# Design review: a minibinder for a Vibrio BspA protein

## The starting design and how it sits

The starting design is a 66-residue minibinder against a BspA family leucine-rich repeat surface protein from Vibrio, possibly a single domain of it.

Target sequence: ISAWNMSNAQTVMNMFAGARKFNQNISAWNMSNVNHFGNMFQETLAFNQDISGWDMSSGQNFSGMFQNAYAFNQDISAWNVSSGIYFNNMFKAANAFNQDISSWDVAAAASWYDFNFASSLASENIPAKFR

Starting binder: MDDELRAMLRVVARAYLADGDPELTVTLIDKDGDSFTVSLDGVDEAAVQRFLDDADRKLAEMEARK

All structures and binding effects described here are computed, not measured.

The binder lays helix 1 across a set of target loops. Its Leu5, Met8, Val11, Val12 and Ala15 cover a hydrophobic surface formed by target Trp4, Met6, Met15, Phe16, Phe22 and Trp29. Further along, binder Tyr16 hydrogen-bonds to the backbone of target Met15 and Ala17, and binder Asp19 to that of target Arg20. On strand 1, binder Leu28 rests against target Met6.

Each round makes several substitutions in the working design, meaning the best binder so far, so no outcome can be assigned to a single residue.

## Helix 1 and its neighbors

Round 1 is Asp2Met + Met8Ile + Ala15Phe + Tyr16Trp, and modeling suggests that the binder loses affinity. No reliable pose emerges, so the new contacts are unknown. Binder Ala15 sits against target Phe16 and Phe22, where another ring may not fit, and tryptophan lacks the hydroxyl that binder Tyr16 offers the target backbone. The starting design stays.

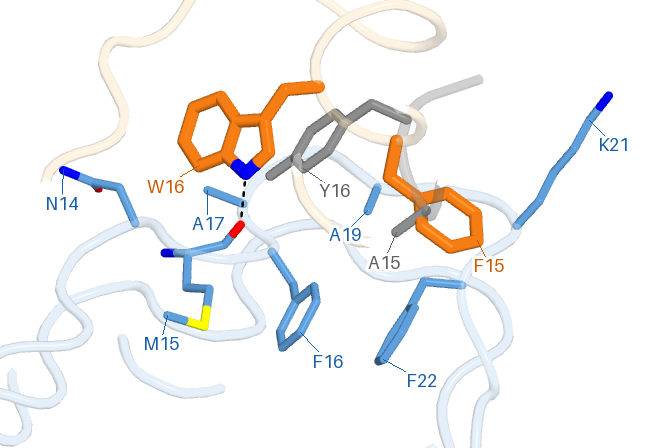
Tyr16Trp and Ala15Phe near target Met15, Phe16 and Phe22, with old side chains gray, new ones orange and target residues blue. Here and below, any dashes link polar atoms that lie close in one sampled model; the text goes by what most predictions agree on, which may be fewer bonds.

With Tyr16His + Asp19Ser + Ile29Arg + Glu63Leu, the round 2 binder is predicted to outbind the starting design, and it becomes the working design. Binder His16 keeps the hydrogen bond to the target Met15 backbone and the contact with Phe16. Binder Ser19 lies against target Ala19 and bonds to the backbone of both Arg20 and Lys21, as suits a small hydroxyl that can approach a loop closely.

Binder Arg29 pairs backbone to backbone with target Gln10 and leans on Thr11, which isoleucine only grazed. The pose shifts: binder Ala18 loses its hydrogen bond to target Lys21, while binder Leu63, Leu59 and Asp30 now meet target Trp4. The gain could come from either end of the interface.

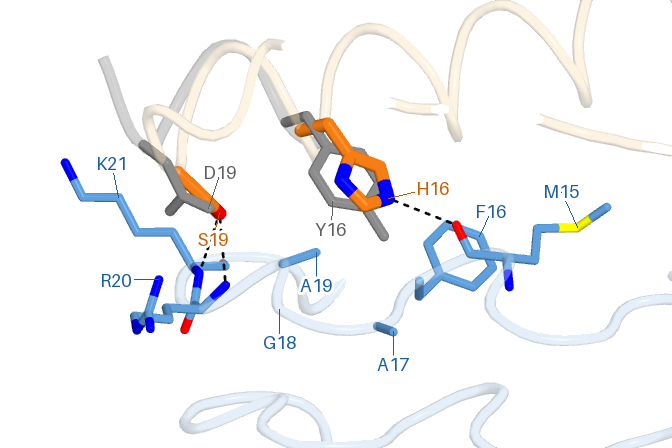
Tyr16His and Asp19Ser beside target Met15 through Lys21.

## The Trp4 and Arg20 ends of the target site

According to the prediction, the Leu5Ala + Arg29Thr variant of round 3 binds worse than the working design. Binder Ala5 still touches target Trp4 and Asn5, and binder Thr29 keeps the backbone bond to target Gln10. However, contact with target Thr11 disappears and binder Asp30 leaves target Trp4. The shorter side chains probably bury less surface, which a new contact between binder Lys31 and target Asn8 does not repay.

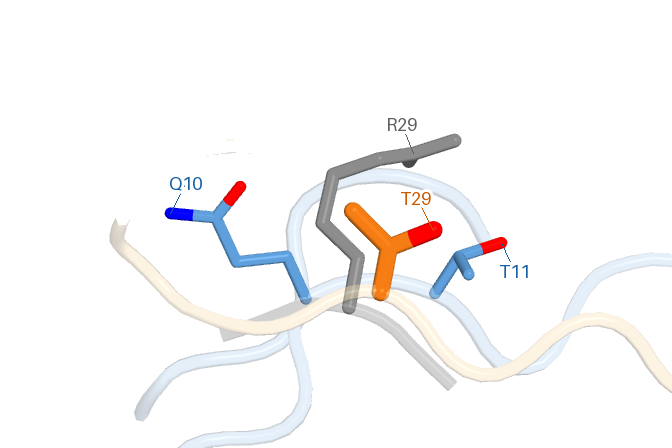
Arg29Thr beside target Gln10 and Thr11.

Round 4, Asp2Phe + Leu59Trp, gives a binder predicted to hold the target far more loosely. The model cannot place it with confidence. In the working design, binder Asp2 lies against target Ala3 and Asn5, and binder Leu59 against target Trp4. Large aromatic rings at these positions may crowd that end of the site.

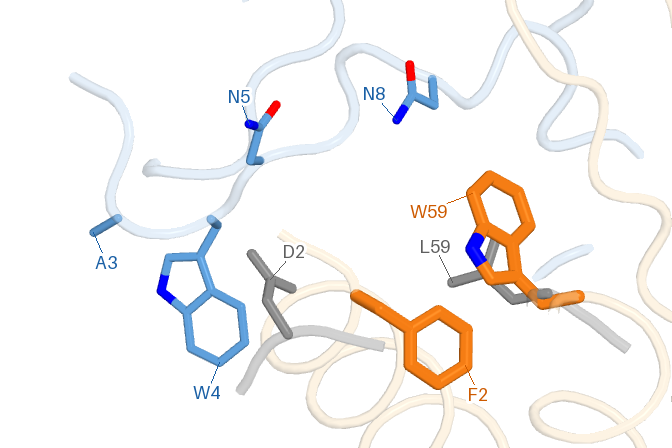
Asp2Phe and Leu59Trp near target Ala3, Trp4 and Asn5.

For Val12Ile + Ser19Asp in round 5, the model expects binding to fall. Binder Ile12 keeps target Met15 and Phe16 and also reaches Trp29. Binder Asp19 retains the bond to the target Arg20 backbone but loses the one to Lys21. Serine can both donate and accept hydrogen bonds, whereas a carboxylate only accepts them, which may matter more here than the nearby positive charges.

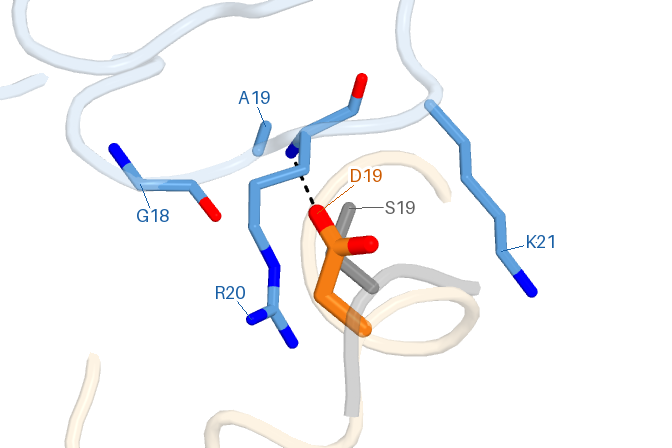
Ser19Asp beside target Gly18, Ala19, Arg20 and Lys21.

## The binder's N-terminus and the interface rim

Round 6 brings Glu4Trp + Val26Ile + Lys31Ala + Phe36Met, and modeling suggests a large loss of affinity. There is no dependable pose, and the old contacts do not explain why: binder Glu4 and Phe36 have no consistent target partner, while binder Val26 and Lys31 only brush the surface. A disturbance of the binder's own fold is one possibility.

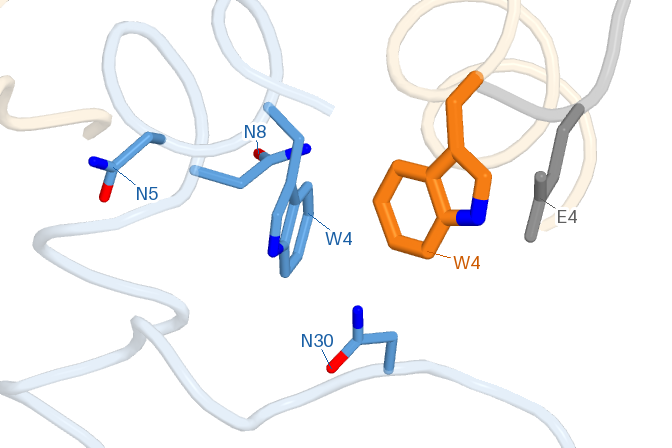
Glu4Trp with target Trp4, Asn5, Asn8 and Asn30.

Carrying Leu5Trp + Ala18Tyr, the round 7 binder is expected to underperform the working design. Binder Trp5 meets target Trp4 and Asn5 just as leucine does, and binder Tyr18, like alanine, hardly reaches target Lys21. The added bulk finds no new partner, though the contacts alone do not account for the loss.

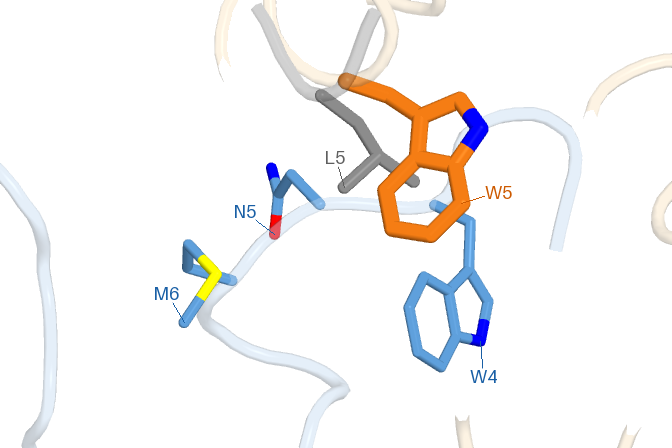
Leu5Trp beside target Trp4, Asn5 and Met6.

In round 8, the Asp2Glu + Lys31Gly variant is predicted to bind worse than the working design. Binder Glu2 keeps the charge of aspartate but loses its contacts with target Ala3 and Asn5, suggesting that side-chain shape matters here. Binder Gly31 remains at the fringe of target Asn8 and Gln10, and may make its own loop more flexible.

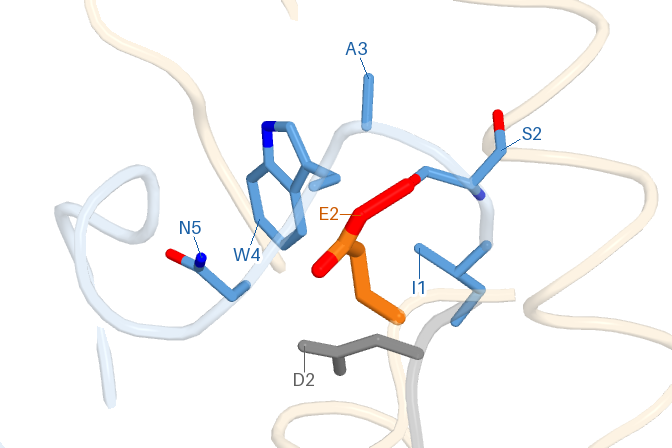
Asp2Glu with target Ile1 through Asn5.

## Along the target's aromatic residues

Round 9, Ala15Ile + Asp30Leu + Lys31Phe + Leu63Glu, gives much looser predicted binding. Without a trustworthy pose, only the old contacts offer clues. Branched isoleucine may be too large for the space binder Ala15 occupies against target Phe16 and Phe22. Binder Asp30 and Leu63 both touch target Trp4, and restoring Glu63 would put a charge where leucine covers that ring.

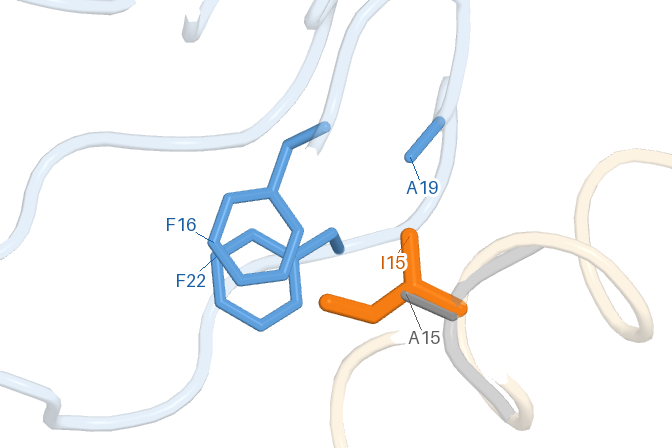
Ala15Ile, laid onto the earlier design's pose, with target Phe16, Ala19 and Phe22.

For Asp2Arg + Ala18Val in round 10, the model expects binding to weaken. Binder Val18 makes fuller contact with target Lys21, but binder Arg2 gives up target Ala3 and Asn5 and only skims Trp4. Binder Leu5 also loses target Asn5. As in round 8, replacing binder Asp2 coincides with a looser fit at the target's N-terminal end.

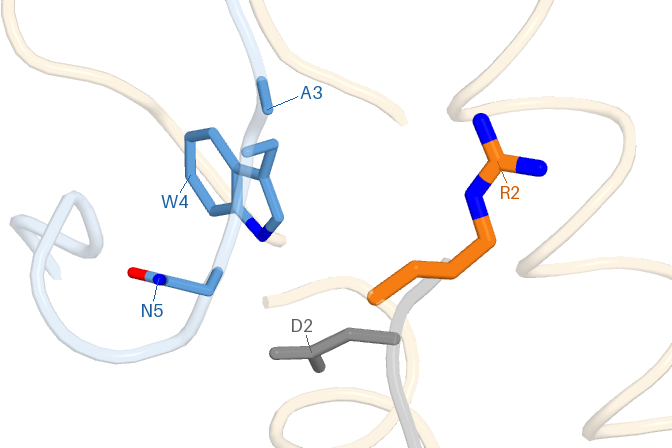
Asp2Arg with target Ala3, Trp4 and Asn5.

Round 11 is Leu28Ile + Phe36Met, and modeling suggests that affinity drops. Binder position 28 touches target Trp4 with either side chain, and binder position 36 has no stable target contact before or after. The contacts leave the result unexplained, although both substitutions could alter how the strands pack within the binder.

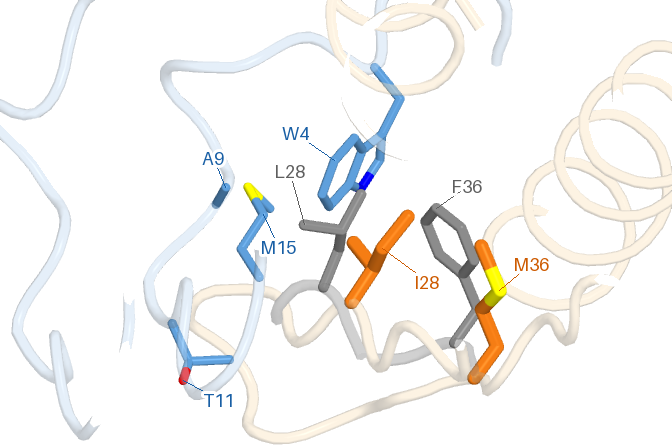
Leu28Ile and Phe36Met with target Trp4, Ala9, Thr11 and Met15.

With Ala15Pro + Ser19Asp, the round 12 binder is predicted to fall far short of the working design. Its placement on the target is uncertain. Proline lacks the backbone NH that a helix uses, so it may distort helix 1 just where it meets target Phe16 and Phe22. Binder Asp19 may also forfeit the bond to target Lys21, as it does in round 5.

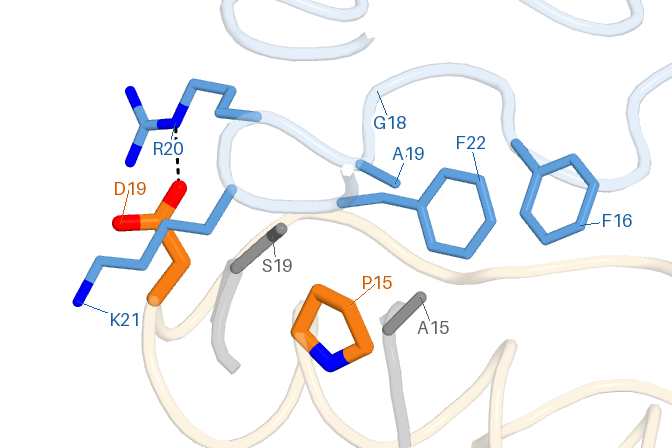
Ser19Asp and Ala15Pro near target Phe16, Arg20, Lys21 and Phe22.

## The middle of helix 1 and strand 1

In round 13, the Val11Met + Val12Ile + Ala18Glu + Arg29Ile variant binds worse than the working design, according to the prediction. Binder Met11 keeps target Phe22 but trades Phe16 and Trp29 for the polar Gln24. Binder Ile12 again reaches target Trp29, while binder Glu18 scarcely engages target Lys21 despite the opposite charge. Binder Ile29 loses the backbone bond to target Gln10, and binder Asp30 and Leu59 come away from target Trp4. Both helix and strand appear less well seated.

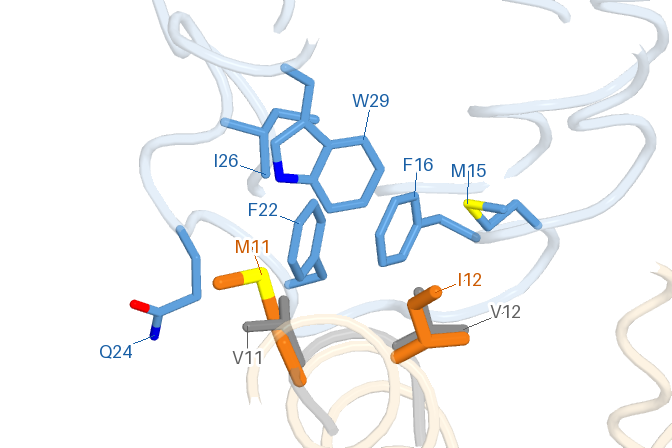
Val11Met and Val12Ile with target Phe16, Phe22, Gln24 and Trp29.

Round 14, Val12Trp + His16Trp + Thr27Lys + Arg29Tyr, gives far weaker modeled binding, with no convincing pose. Binder Val12 and His16 both sit against target Met15 and Phe16, and tryptophans there could lift the helix away. On the strand, binder Thr27 is peripheral, but replacing binder Arg29 may disturb its pairing with target Gln10.

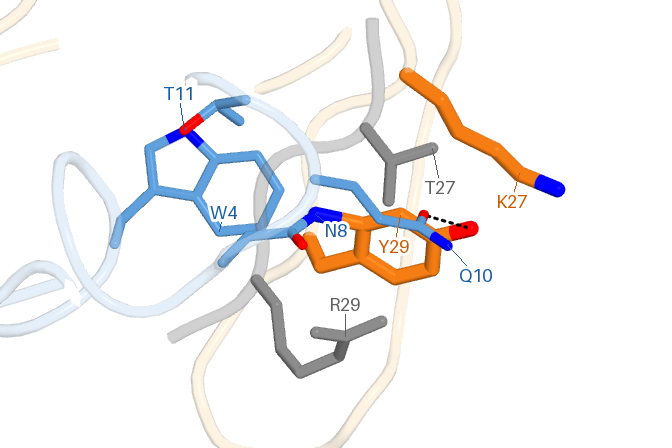
Arg29Tyr and Thr27Lys near target Trp4, Asn8, Gln10 and Thr11.

## Around target Met15

For Asp21Asn + Leu24Phe in round 15, the model expects binding to rise, and both substitutions enter the working design. The old loop residues make only glancing contact. Binder Asn21 now hydrogen-bonds to the target Gly18 backbone and to Arg20, plausibly helped by the donor group that an amide adds. Binder Phe24 settles against target Met15, whose sulfur-bearing side chain suits an aromatic ring. Binder His16 also gains contact with target Ala19.

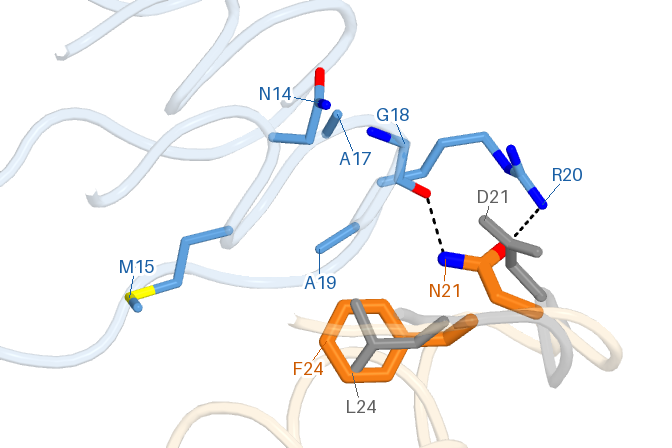
Asp21Asn and Leu24Phe with target Met15, Gly18 and Arg20.

Round 16 is Val26Leu + Leu59Ala, and modeling suggests that the binder gains affinity, so both are kept. The longer binder Leu26 rests on target Met15, which valine hardly reached. Binder Ala59 still touches target Trp4, while binder Leu5 adds target Met6 and binder Leu63 adds target Ala3. A smaller residue at binder position 59 may let this end sit closer, a reading consistent with the tryptophan variant in round 4.

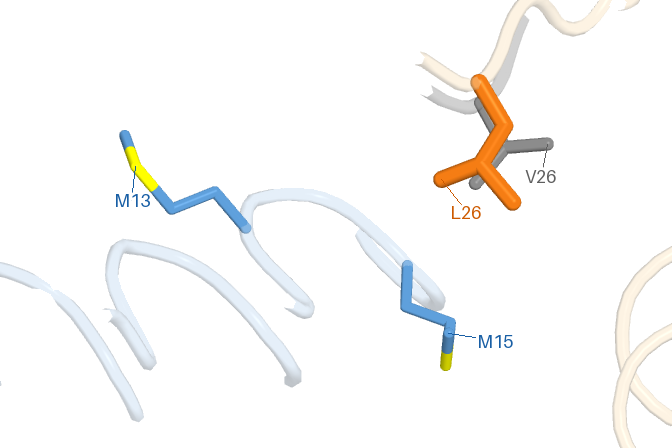
Val26Leu beside target Met13 and Met15.

## What this target wants from a binder

The best design is the product of round 16, carrying Tyr16His + Asp19Ser + Asp21Asn + Leu24Phe + Val26Leu + Ile29Arg + Leu59Ala + Glu63Leu. It is predicted to bind far better than the start, and its interface is modeled with confidence.

Final binder: MDDELRAMLRVVARAHLASGNPEFTLTLRDKDGDSFTVSLDGVDEAAVQRFLDDADRKAAEMLARK

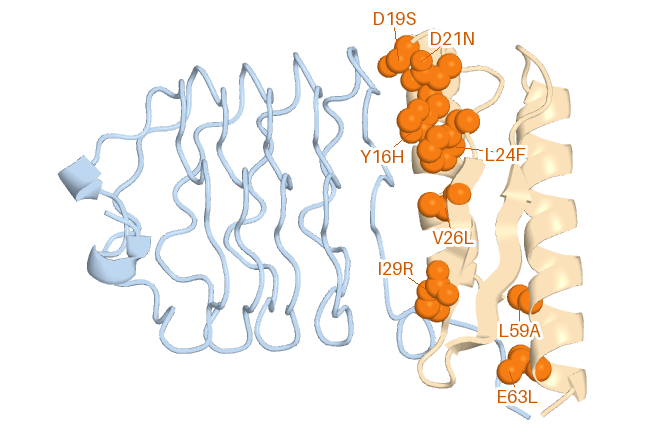
The whole final complex, with the target pale blue, the binder pale orange and side chains that differ from the start as orange spheres.

The predictions favor hydrophobic cover over three patches. Target Phe16, Phe22 and Trp29 take a helix face made of binder Met8 and the compact Val11, Val12 and Ala15. Target Met15 takes side chains with more reach, binder Phe24 and Leu26. Target Trp4 is surrounded by binder Leu5, Leu28, Asp30, Phe36, Ala59, Met62 and Leu63, a mostly nonpolar set with a small residue at 59.

They also favor hydrogen bonds to the backbone of the target's loops. Binder His16, Ser19 and Asn21 offer modestly sized polar side chains able to donate, while binder Asp2 and Arg29 pair their own backbones with target Trp4 and Gln10.

The computed outcomes argue against bulky residues or proline on the contact face of helix 1, against aspartate at binder position 19, and against replacing binder Asp2 or Arg29. Each preference is inferred from combined substitutions. Together they favor adding size where a side chain falls just short of target Met15, and keeping side chains compact where the helix already sits close.